User: The target is mono-oxygenase ydhR from Alphaproteobacteria, or possibly one domain of it: MILEMVSFERPEGFSDADLLEDARSTVAKWRADPDLIRKHFARAEDGTIAGIYLWPDRAAAERAHDAEWVERFRARTGRTPRFAYFDIFMLIDNTADSVEEFPLD
The starting design is a 74-residue minibinder: MTLEERVRRYLKVIFGDEEAIARFEAALSPEEQERAASLRAQIEALAPLVESGDPEVLEALYDLSRAYFDIFDQ

Predicted starting complex, target first:
């Protein structure tokens, strides 16, 4: 189980409403992704924008965010995305009434 | 997920979520919209054959579906 954070500077001239509308345009893509478990569209306190993804493994994340994706993202937004990866070793989901553990290594 | 399950996930959204698809395509340039419409037409032509389980049909639908959503990378 992997958490991926893709962060970038707010695109020039984008309001918070523009960010939401842009996120709405991607709903079909992310709902259709057969590997994606969950995505949060988020704004950090310092104004950084992030997509926070839950994937079954690193390969699924890299299929979604390959080098071509980075180039297209840069061309569309004028921003360079940054990637951070976290190996999830425990997940508590009170909505699902569950606690799951994942072996590290 | 099997290849068939992956394909069926794509088809469920492409044909089942009209509002989300309309919003996705509205965000595209006119040239990208034309390409999206062409890919969607090819997917629609092959989609009835998914029940056959033919690996070549499944692979074609998978590749077309990925190309369709790769038009818009955000």
């Amino acid at each position: 189980m992997i958490l991926e954070m893709v962060s970038f500077e707010r695109p020039e001239g984008f309001s918070d409403a523009d960010l939401l509308e842009d996120a709405r345009s991607t709903v079909a893509k992310w709902r259709a992704d057969p590997d994606l478990i969950r995505k949060h569209f988020a704004r950090a306190e310092d104004g950084t924008i992030a997509g926070i993804y839950l994937w079954p493994d690193r390969a699924a994340a890299e299929r979604a965010h390959d080098a071509e994706w980075v180039e297209r993202f840069r061309a569309r937004t004028g921003r360079t995305p940054r990637f951070a990866y976290f190996d999830i070793f425990m997940l508590i989901d009170n909505t699902a009434d569950s606690v799951e553990e994942f072996p590290l290594d | 997920m099997t290849l068939e399950e992956r394909v069926r996930r794509y088809l469920k959204v492409i044909f089942g979520d009209e509002e989300a698809i309309a919003r996705f395509e509205a965000a595209l340039s006119p040239e990208e919209q034309e390409r999206a419409a062409s890919l969607r037409a090819q997917i629609e032509a092959l989609a009835p054959l998914v029940e056959s389980g033919d690996p070549e049909v499944l692979e074609a639908l998978y590749d077309l579906s990925r190309a369709y959503f790769d038009i818009f990378d955000q």
Where does it sit?

Advisor: Along the target's helical stretch from Glu21 to Ala32, the following loop with Pro34 and Asp35, and a helical patch around Arg72 and Arg76. All structures and binding effects here are computed, with no experimental test. Each design makes substitutions in the template, the best binder so far.

User: In the binder's second helix, Ile21 rests against target Ala28. What does Ile21→Leu do?

Advisor: It underperforms in silico, and the model cannot place it reliably. Leucine branches farther from the backbone, which may fit poorly here.

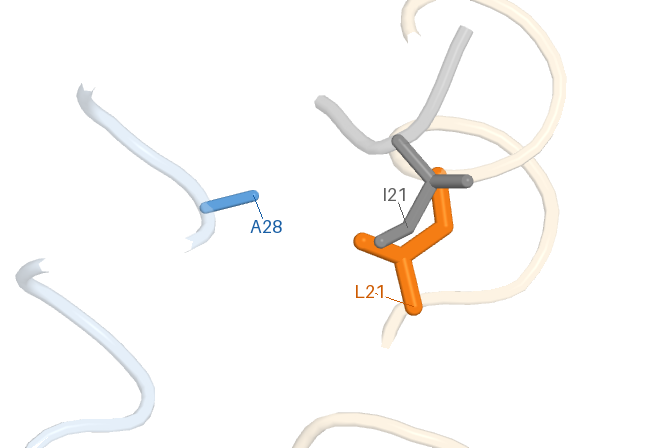
Ile21→Leu beside target Ala28, with old side chains gray, new ones orange and target residues blue. Throughout, dashed lines are the polar contacts of just the one model drawn; some don't hold up in repeat predictions, and the text doesn't count them.

User: What about Val13→Tyr/Arg23→Gln/Phe72→Trp? Val13 touches target Ala28, Arg31 and Ala32, Arg23 pairs with target Glu21, and Phe72 meets target Thr26 and Arg76.

Advisor: The predicted standing is about unchanged. Tyr13 loses Ala28, Gln23 loses the salt bridge, and Trp72 shifts to target Ser25 and Ala28. New packing by binder Phe24 may offset the losses.

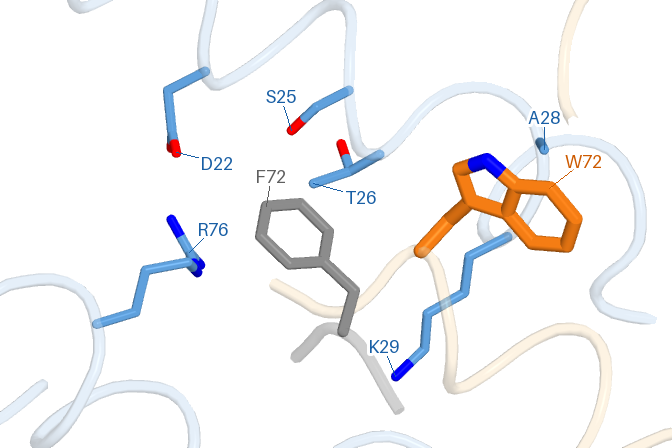
Phe72→Trp with target Ser25, Thr26, Ala28 and Arg76.

User: And Phe24→His/Ile71→Gln/Asp73→Glu? Phe24 lies against target Lys29, Ile71 has no lasting contact, and Asp73 forms salt bridges with target Lys29 and Arg72.

Advisor: This design roughly ties the template in silico. His24 only grazes the target, and neither Gln71 nor Glu73 engages it, suggesting that those salt bridges are dispensable.

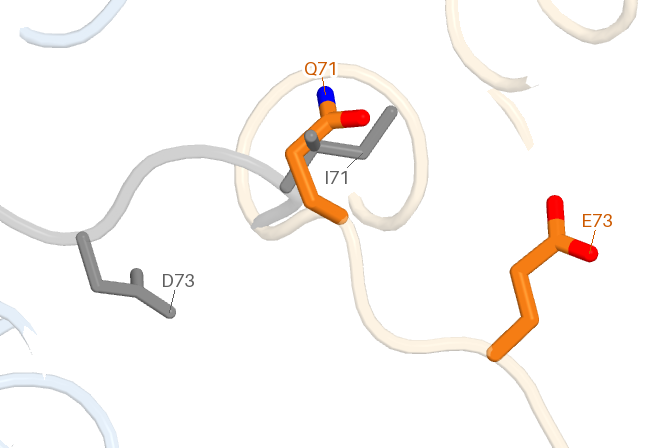
Asp73→Glu/Ile71→Gln, with the old binder overlaid on the new pose.

User: How does Asp73→Gly/Gln74→Asn fare? Besides Asp73's salt bridges, the tail has Gln74 against target Thr26 and Arg76.

Advisor: By the model it is more likely to bind, and it becomes the template. Gly73 makes only faint contact, while Asn74 keeps Thr26, hydrogen-bonds to target Asp22 and reaches target Lys29 through its backbone. A flexible glycine may help the shorter amide settle, though their contributions cannot be separated.

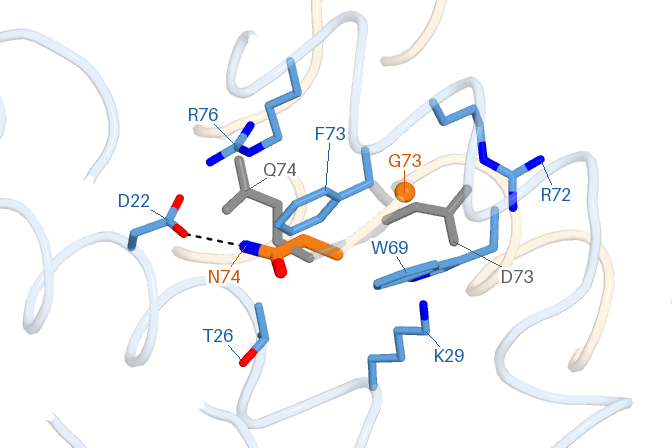
Gln74→Asn/Asp73→Gly with target Asp22, Thr26, Lys29 and Arg72.

User: Arg8, in the first helix, and Ser65, in the fourth, have no steady target contact. What happens with Arg8→Glu/Ser65→Asn?

Advisor: It underperforms by a wide margin in silico. Neither new residue engages the target, yet binder Ile21 loses target Ala28 and Asn74 loses its bond to target Lys29. The cause is unclear, perhaps a shift within the binder.

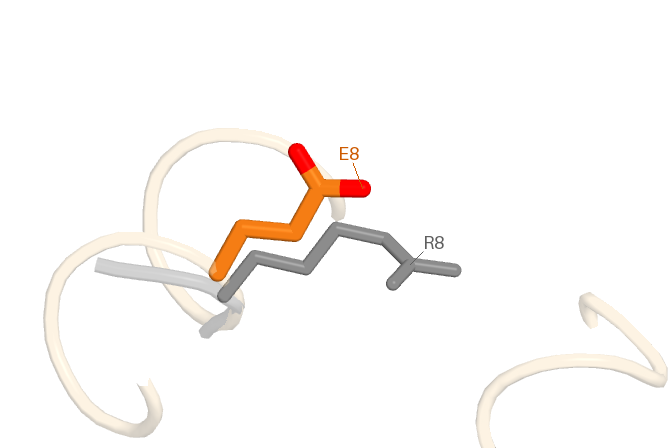
Arg8→Glu, with no target residue close enough to draw.

User: Ile71, late in the fourth helix, now brushes target Arg72. What of Ile71→Leu?

Advisor: The model rates it less likely to bind. Leu71 gains a backbone hydrogen bond to Arg72, and Asn74 gains one to target Trp30, so the contacts do not explain the decline.

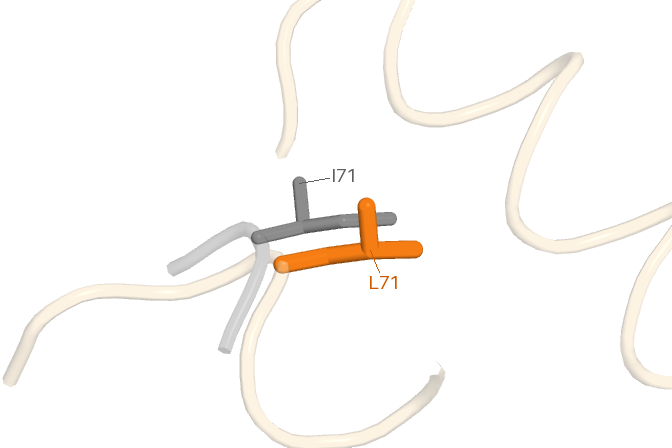
Ile71→Leu, with no target residue close enough to draw.

User: And within Asp17→Glu/Ile71→Leu/Phe72→Ser? Loop residue Asp17 pairs with target Arg31, while Phe72 lies on target Ser25, Thr26 and Arg76 and bonds through its backbone to Lys29.

Advisor: The combination outperforms the template in silico and replaces it. The longer Glu17 keeps the salt bridge and also packs against Arg31. Ser72 makes a backbone hydrogen bond to target Arg72, while Leu71 has no stable contact. Since Leu71 alone did worse, the gain probably involves one or both of the others.

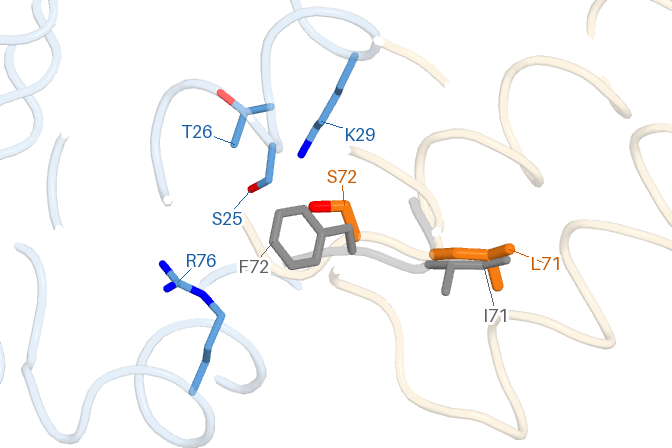
Phe72→Ser/Ile71→Leu with target Ser25, Thr26, Lys29 and Arg76.

User: Binder Ile21 still sits on target Ala28. What does Ile21→Val do?

Advisor: Binding becomes more likely, by the model, and Val21 joins the template. It only skims Ala28. Valine keeps isoleucine's branching with one carbon fewer, perhaps letting the helix sit more comfortably.

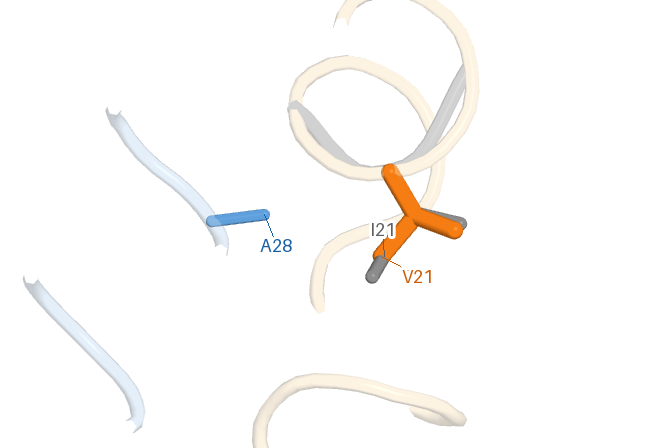
Ile21→Val beside target Ala28.

User: What about Val13→Ala/Arg66→Lys/Asn74→His? Val13 covers target Ala28, Arg31 and Ala32, Arg66 lies near the like-charged target Arg63, and Asn74 hydrogen-bonds to target Asp22 and Arg76.

Advisor: This one is far less likely to bind, by the model. Ala13 retains only Ala32, and His74 loses the hydrogen bond to Arg76. These losses may outweigh Lys66's new bond to the Arg63 backbone.

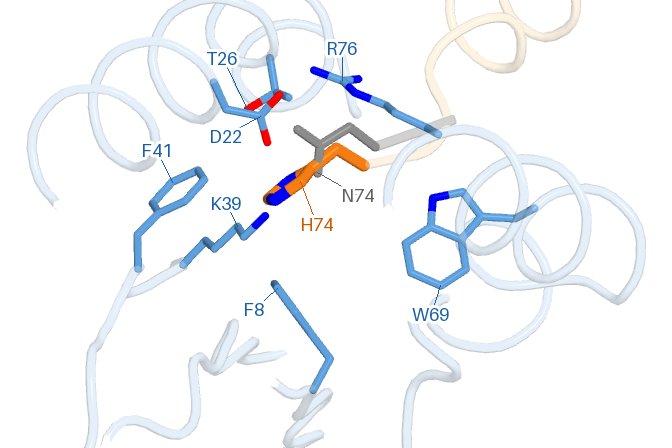
Asn74→His with target Asp22, Thr26 and Arg76.

User: Asp70, in the fourth helix, makes a backbone hydrogen bond to target Arg72. How does Asp70→Gly fare?

Advisor: It outperforms in silico and is carried forward. Gly70 itself makes little contact, but binder Glu32 gains a salt bridge to target Arg72, and the backbones of Leu71 and Gly73 bond to target Arg72 and Arg76. Glycine may free the chain end to rearrange.

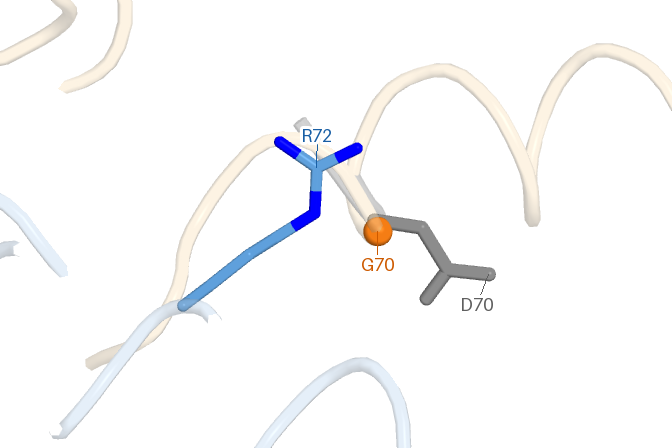
Asp70→Gly beside target Arg72.

User: And Ala20→Gly/Phe24→Arg/Arg66→Lys? Ala20 touches target Val27 and Ala28, Phe24 rests on target Lys29, and Arg66 grazes target Arg63.

Advisor: In silico it underperforms badly. Gly20 and Arg24 keep only faint contacts, Lys66 has no steady one, and binder Glu32 loses its salt bridge. Glycine may loosen the second helix, and arginine brings positive charge toward Lys29.

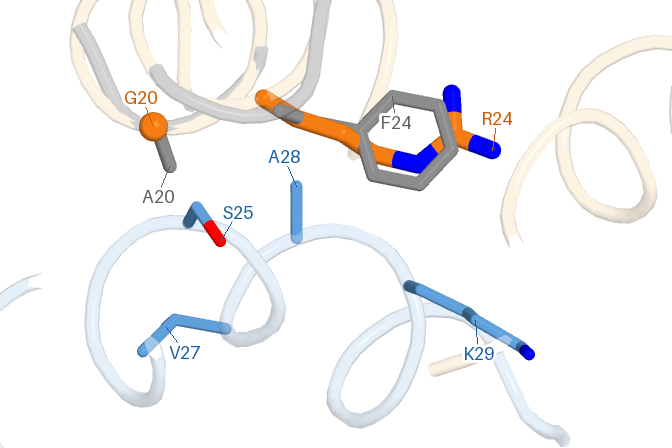
Phe24→Arg/Ala20→Gly with target Ser25, Val27, Ala28 and Lys29.

User: What about Val21→Tyr/Phe69→Met/Leu71→Phe? Val21 skims target Ala28, Phe69 covers target Ala28, Lys29 and Ala32, and Leu71's backbone bonds to target Arg72.

Advisor: The model finds binding much less likely and gives no dependable arrangement. Tyrosine may crowd a position that favors valine, and methionine lacks Phe69's flat face, but neither change is isolated.

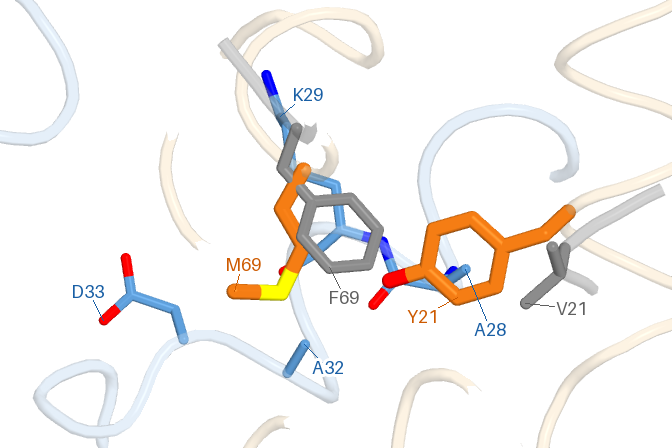
Phe69→Met/Val21→Tyr overlaid on the earlier pose, with target Ala28, Lys29 and Ala32.

User: With that same patch beneath it, what does Phe69→Tyr do?

Advisor: It underperforms the template in silico. Tyr69 touches the same residues, but binder Gly73 loses its backbone bond to target Arg76. The added hydroxyl may be awkward on this largely nonpolar surface.

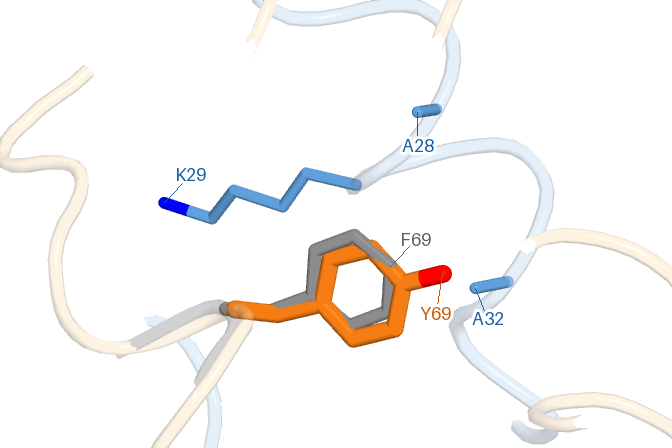
Phe69→Tyr with target Ala28, Lys29 and Ala32.

User: And Met1→Phe/Glu17→Leu/Phe69→Gly? Met1 touches target Pro34, Glu17 pairs with target Arg31, and Phe69 covers the alanine patch.

Advisor: By the model this is far less likely to bind, and its placement is uncertain. Leucine cannot form a salt bridge and glycine has no side chain to pack, so two anchors probably go at once.

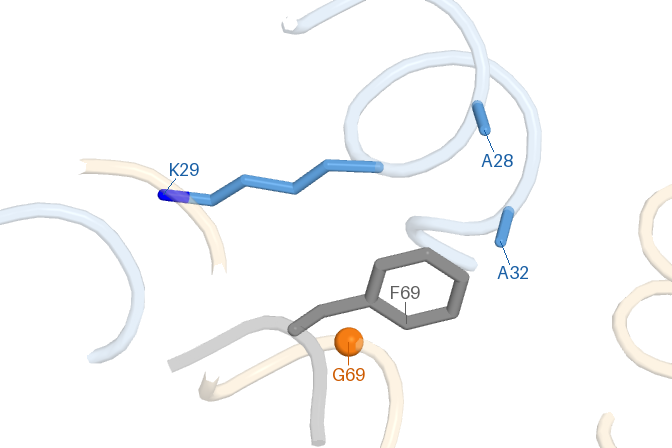
Phe69→Gly with target Ala28, Lys29 and Ala32.

User: How about Arg6→Tyr/Glu17→Ser/Glu32→Gln? These binder residues form salt bridges with target Asp35, Arg31 and Arg72, respectively.

Advisor: The design heavily underperforms in silico, with no trustworthy docked structure. All three replacements are neutral, which suggests that the charge pairs matter collectively.

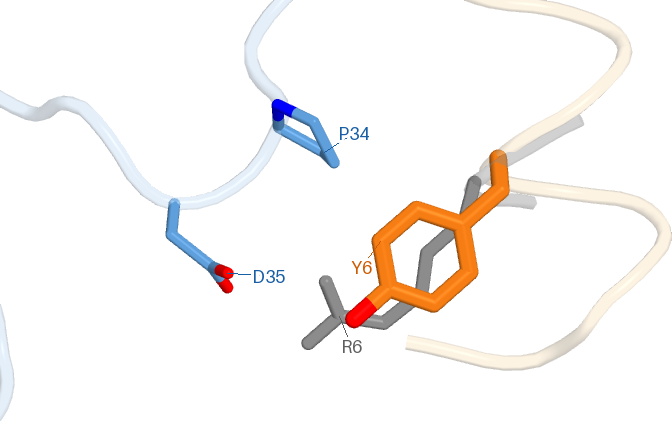
Arg6→Tyr with target Pro34 and Asp35.

User: In the first helix, Arg9 and Tyr10 both touch target Ala32 and Pro34, and Arg9 hydrogen-bonds to the target's Arg31 backbone. What of Arg9→Tyr/Tyr10→Phe?

Advisor: Its modeled chance of binding falls sharply. Tyr9 keeps the packing but loses the hydrogen bond, and Phe10 loses Pro34. Either loss could loosen the grip on the target's helix end and loop.

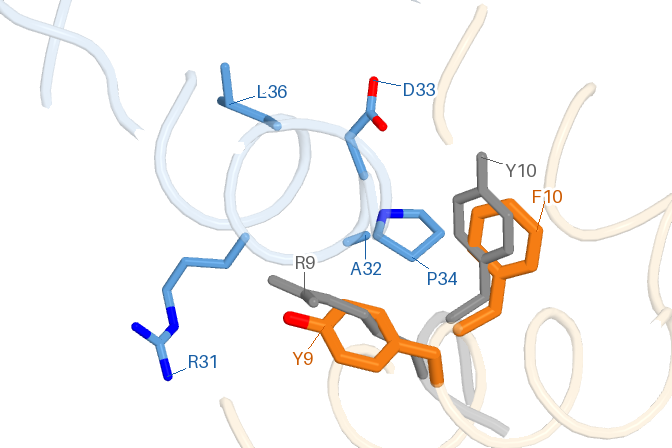
Arg9→Tyr/Tyr10→Phe with target Arg31, Ala32 and Pro34.

User: And Met1→Lys/Arg6→Lys/Lys12→Glu? Met1 and Arg6 touch target Pro34, Arg6 also pairs with target Asp35 near Arg63, and Lys12 has no lasting contact.

Advisor: This design outperforms in silico and becomes the template. Lys1 adds a hydrogen bond to the Pro34 backbone, Lys6 preserves the salt bridge, and Glu12 stays off the interface. Binder Arg66 also bonds to the target's Arg63 backbone. The new bonds may help, but no one substitution can take the credit.

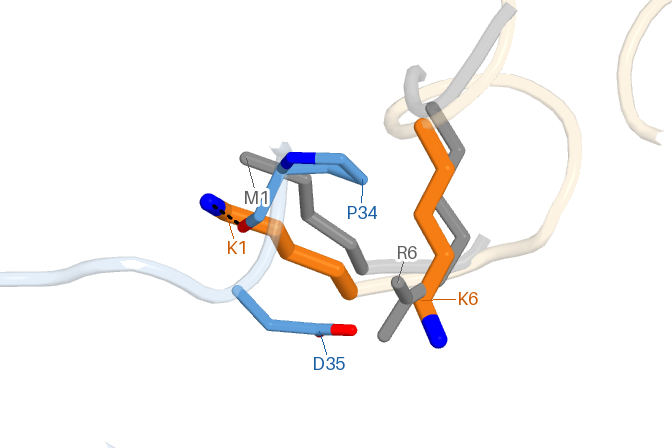
Arg6→Lys/Met1→Lys with target Pro34 and Asp35.

User: What about Tyr10→Phe/Glu17→Trp/Ala20→Leu? Tyr10 meets target Ala32 and Pro34, Glu17 pairs with target Arg31, and Ala20 sits on target Ala28.

Advisor: Binding is much less likely, by the model. Phe10 again loses Pro34, Trp17 lies on Arg31 without a salt bridge, and binder Lys1 loses its hydrogen bond. Leu20 reaches target Val27 as well as Ala28, but the extra packing apparently cannot compensate.

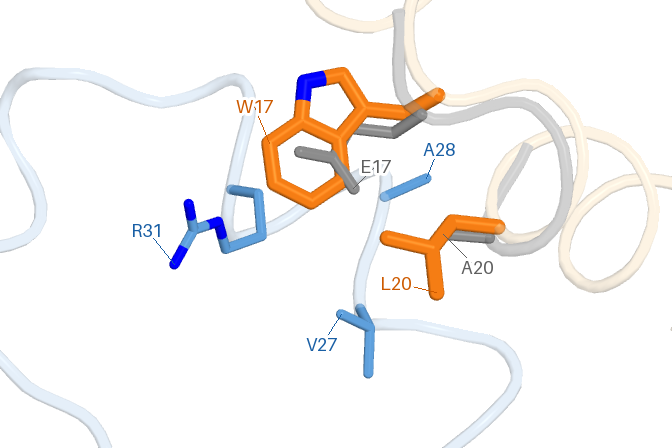
Ala20→Leu/Glu17→Trp with target Val27, Ala28 and Arg31.

User: Binder Val13 and Phe69 both pack against target Ala28 and Ala32. What does Val13→Phe/Phe69→Gly do?

Advisor: It underperforms severely in silico, and the model settles on no reliable placement. Tyrosine at 13 was tolerated in an earlier combination, so losing the ring at 69 is the likelier cause.

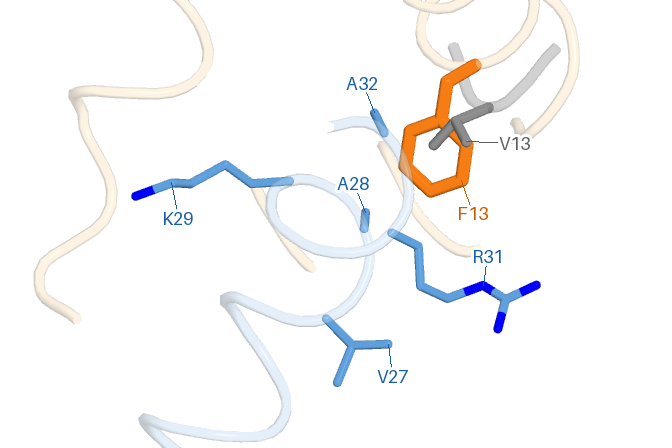
Val13→Phe with target Ala28, Arg31 and Ala32.

User: Which design comes out best?

Advisor: The template that gained Met1→Lys/Arg6→Lys/Lys12→Glu. It also carries Asp17→Glu, Ile21→Val, Asp70→Gly, Ile71→Leu, Phe72→Ser, Asp73→Gly and Gln74→Asn. It far outperforms the start in silico, with a confidently modeled interface.
Its sequence is: KTLEEKVRRYLEVIFGEEEAVARFEAALSPEEQERAASLRAQIEALAPLVESGDPEVLEALYDLSRAYFGLSGN

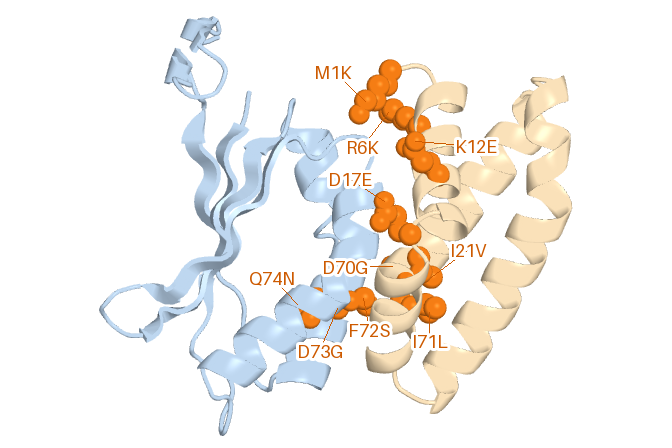
The final complex, with the target pale blue, the binder pale orange and side chains that differ from the start as orange spheres.

User: What does this target want from a binder?

Advisor: The predictions favor close nonpolar packing over target Ala28 and Ala32, from binder Phe69 and Val13, with compact Ala20 and Val21 alongside and Phe24 on target Lys29. At the target's Pro34 loop, they favor Arg9 and Tyr10, with lysine at 1.

Around that center, they favor complementary charges: a positive residue at binder position 6 for target Asp35, and glutamates at 17 and 32 for target Arg31 and Arg72. The binder's tail does best with small, flexible residues at 70, 72 and 73, whose backbones bond to target Lys29, Arg72 and Arg76, followed by Asn74 reaching target Asp22 and Arg76.

The predictions discourage replacing Phe69, putting leucine or tyrosine at 21, and removing the charge at 17. Much of this evidence comes from combined substitutions, so the preferences at 21, 69 and 70, each changed alone, are the most directly supported.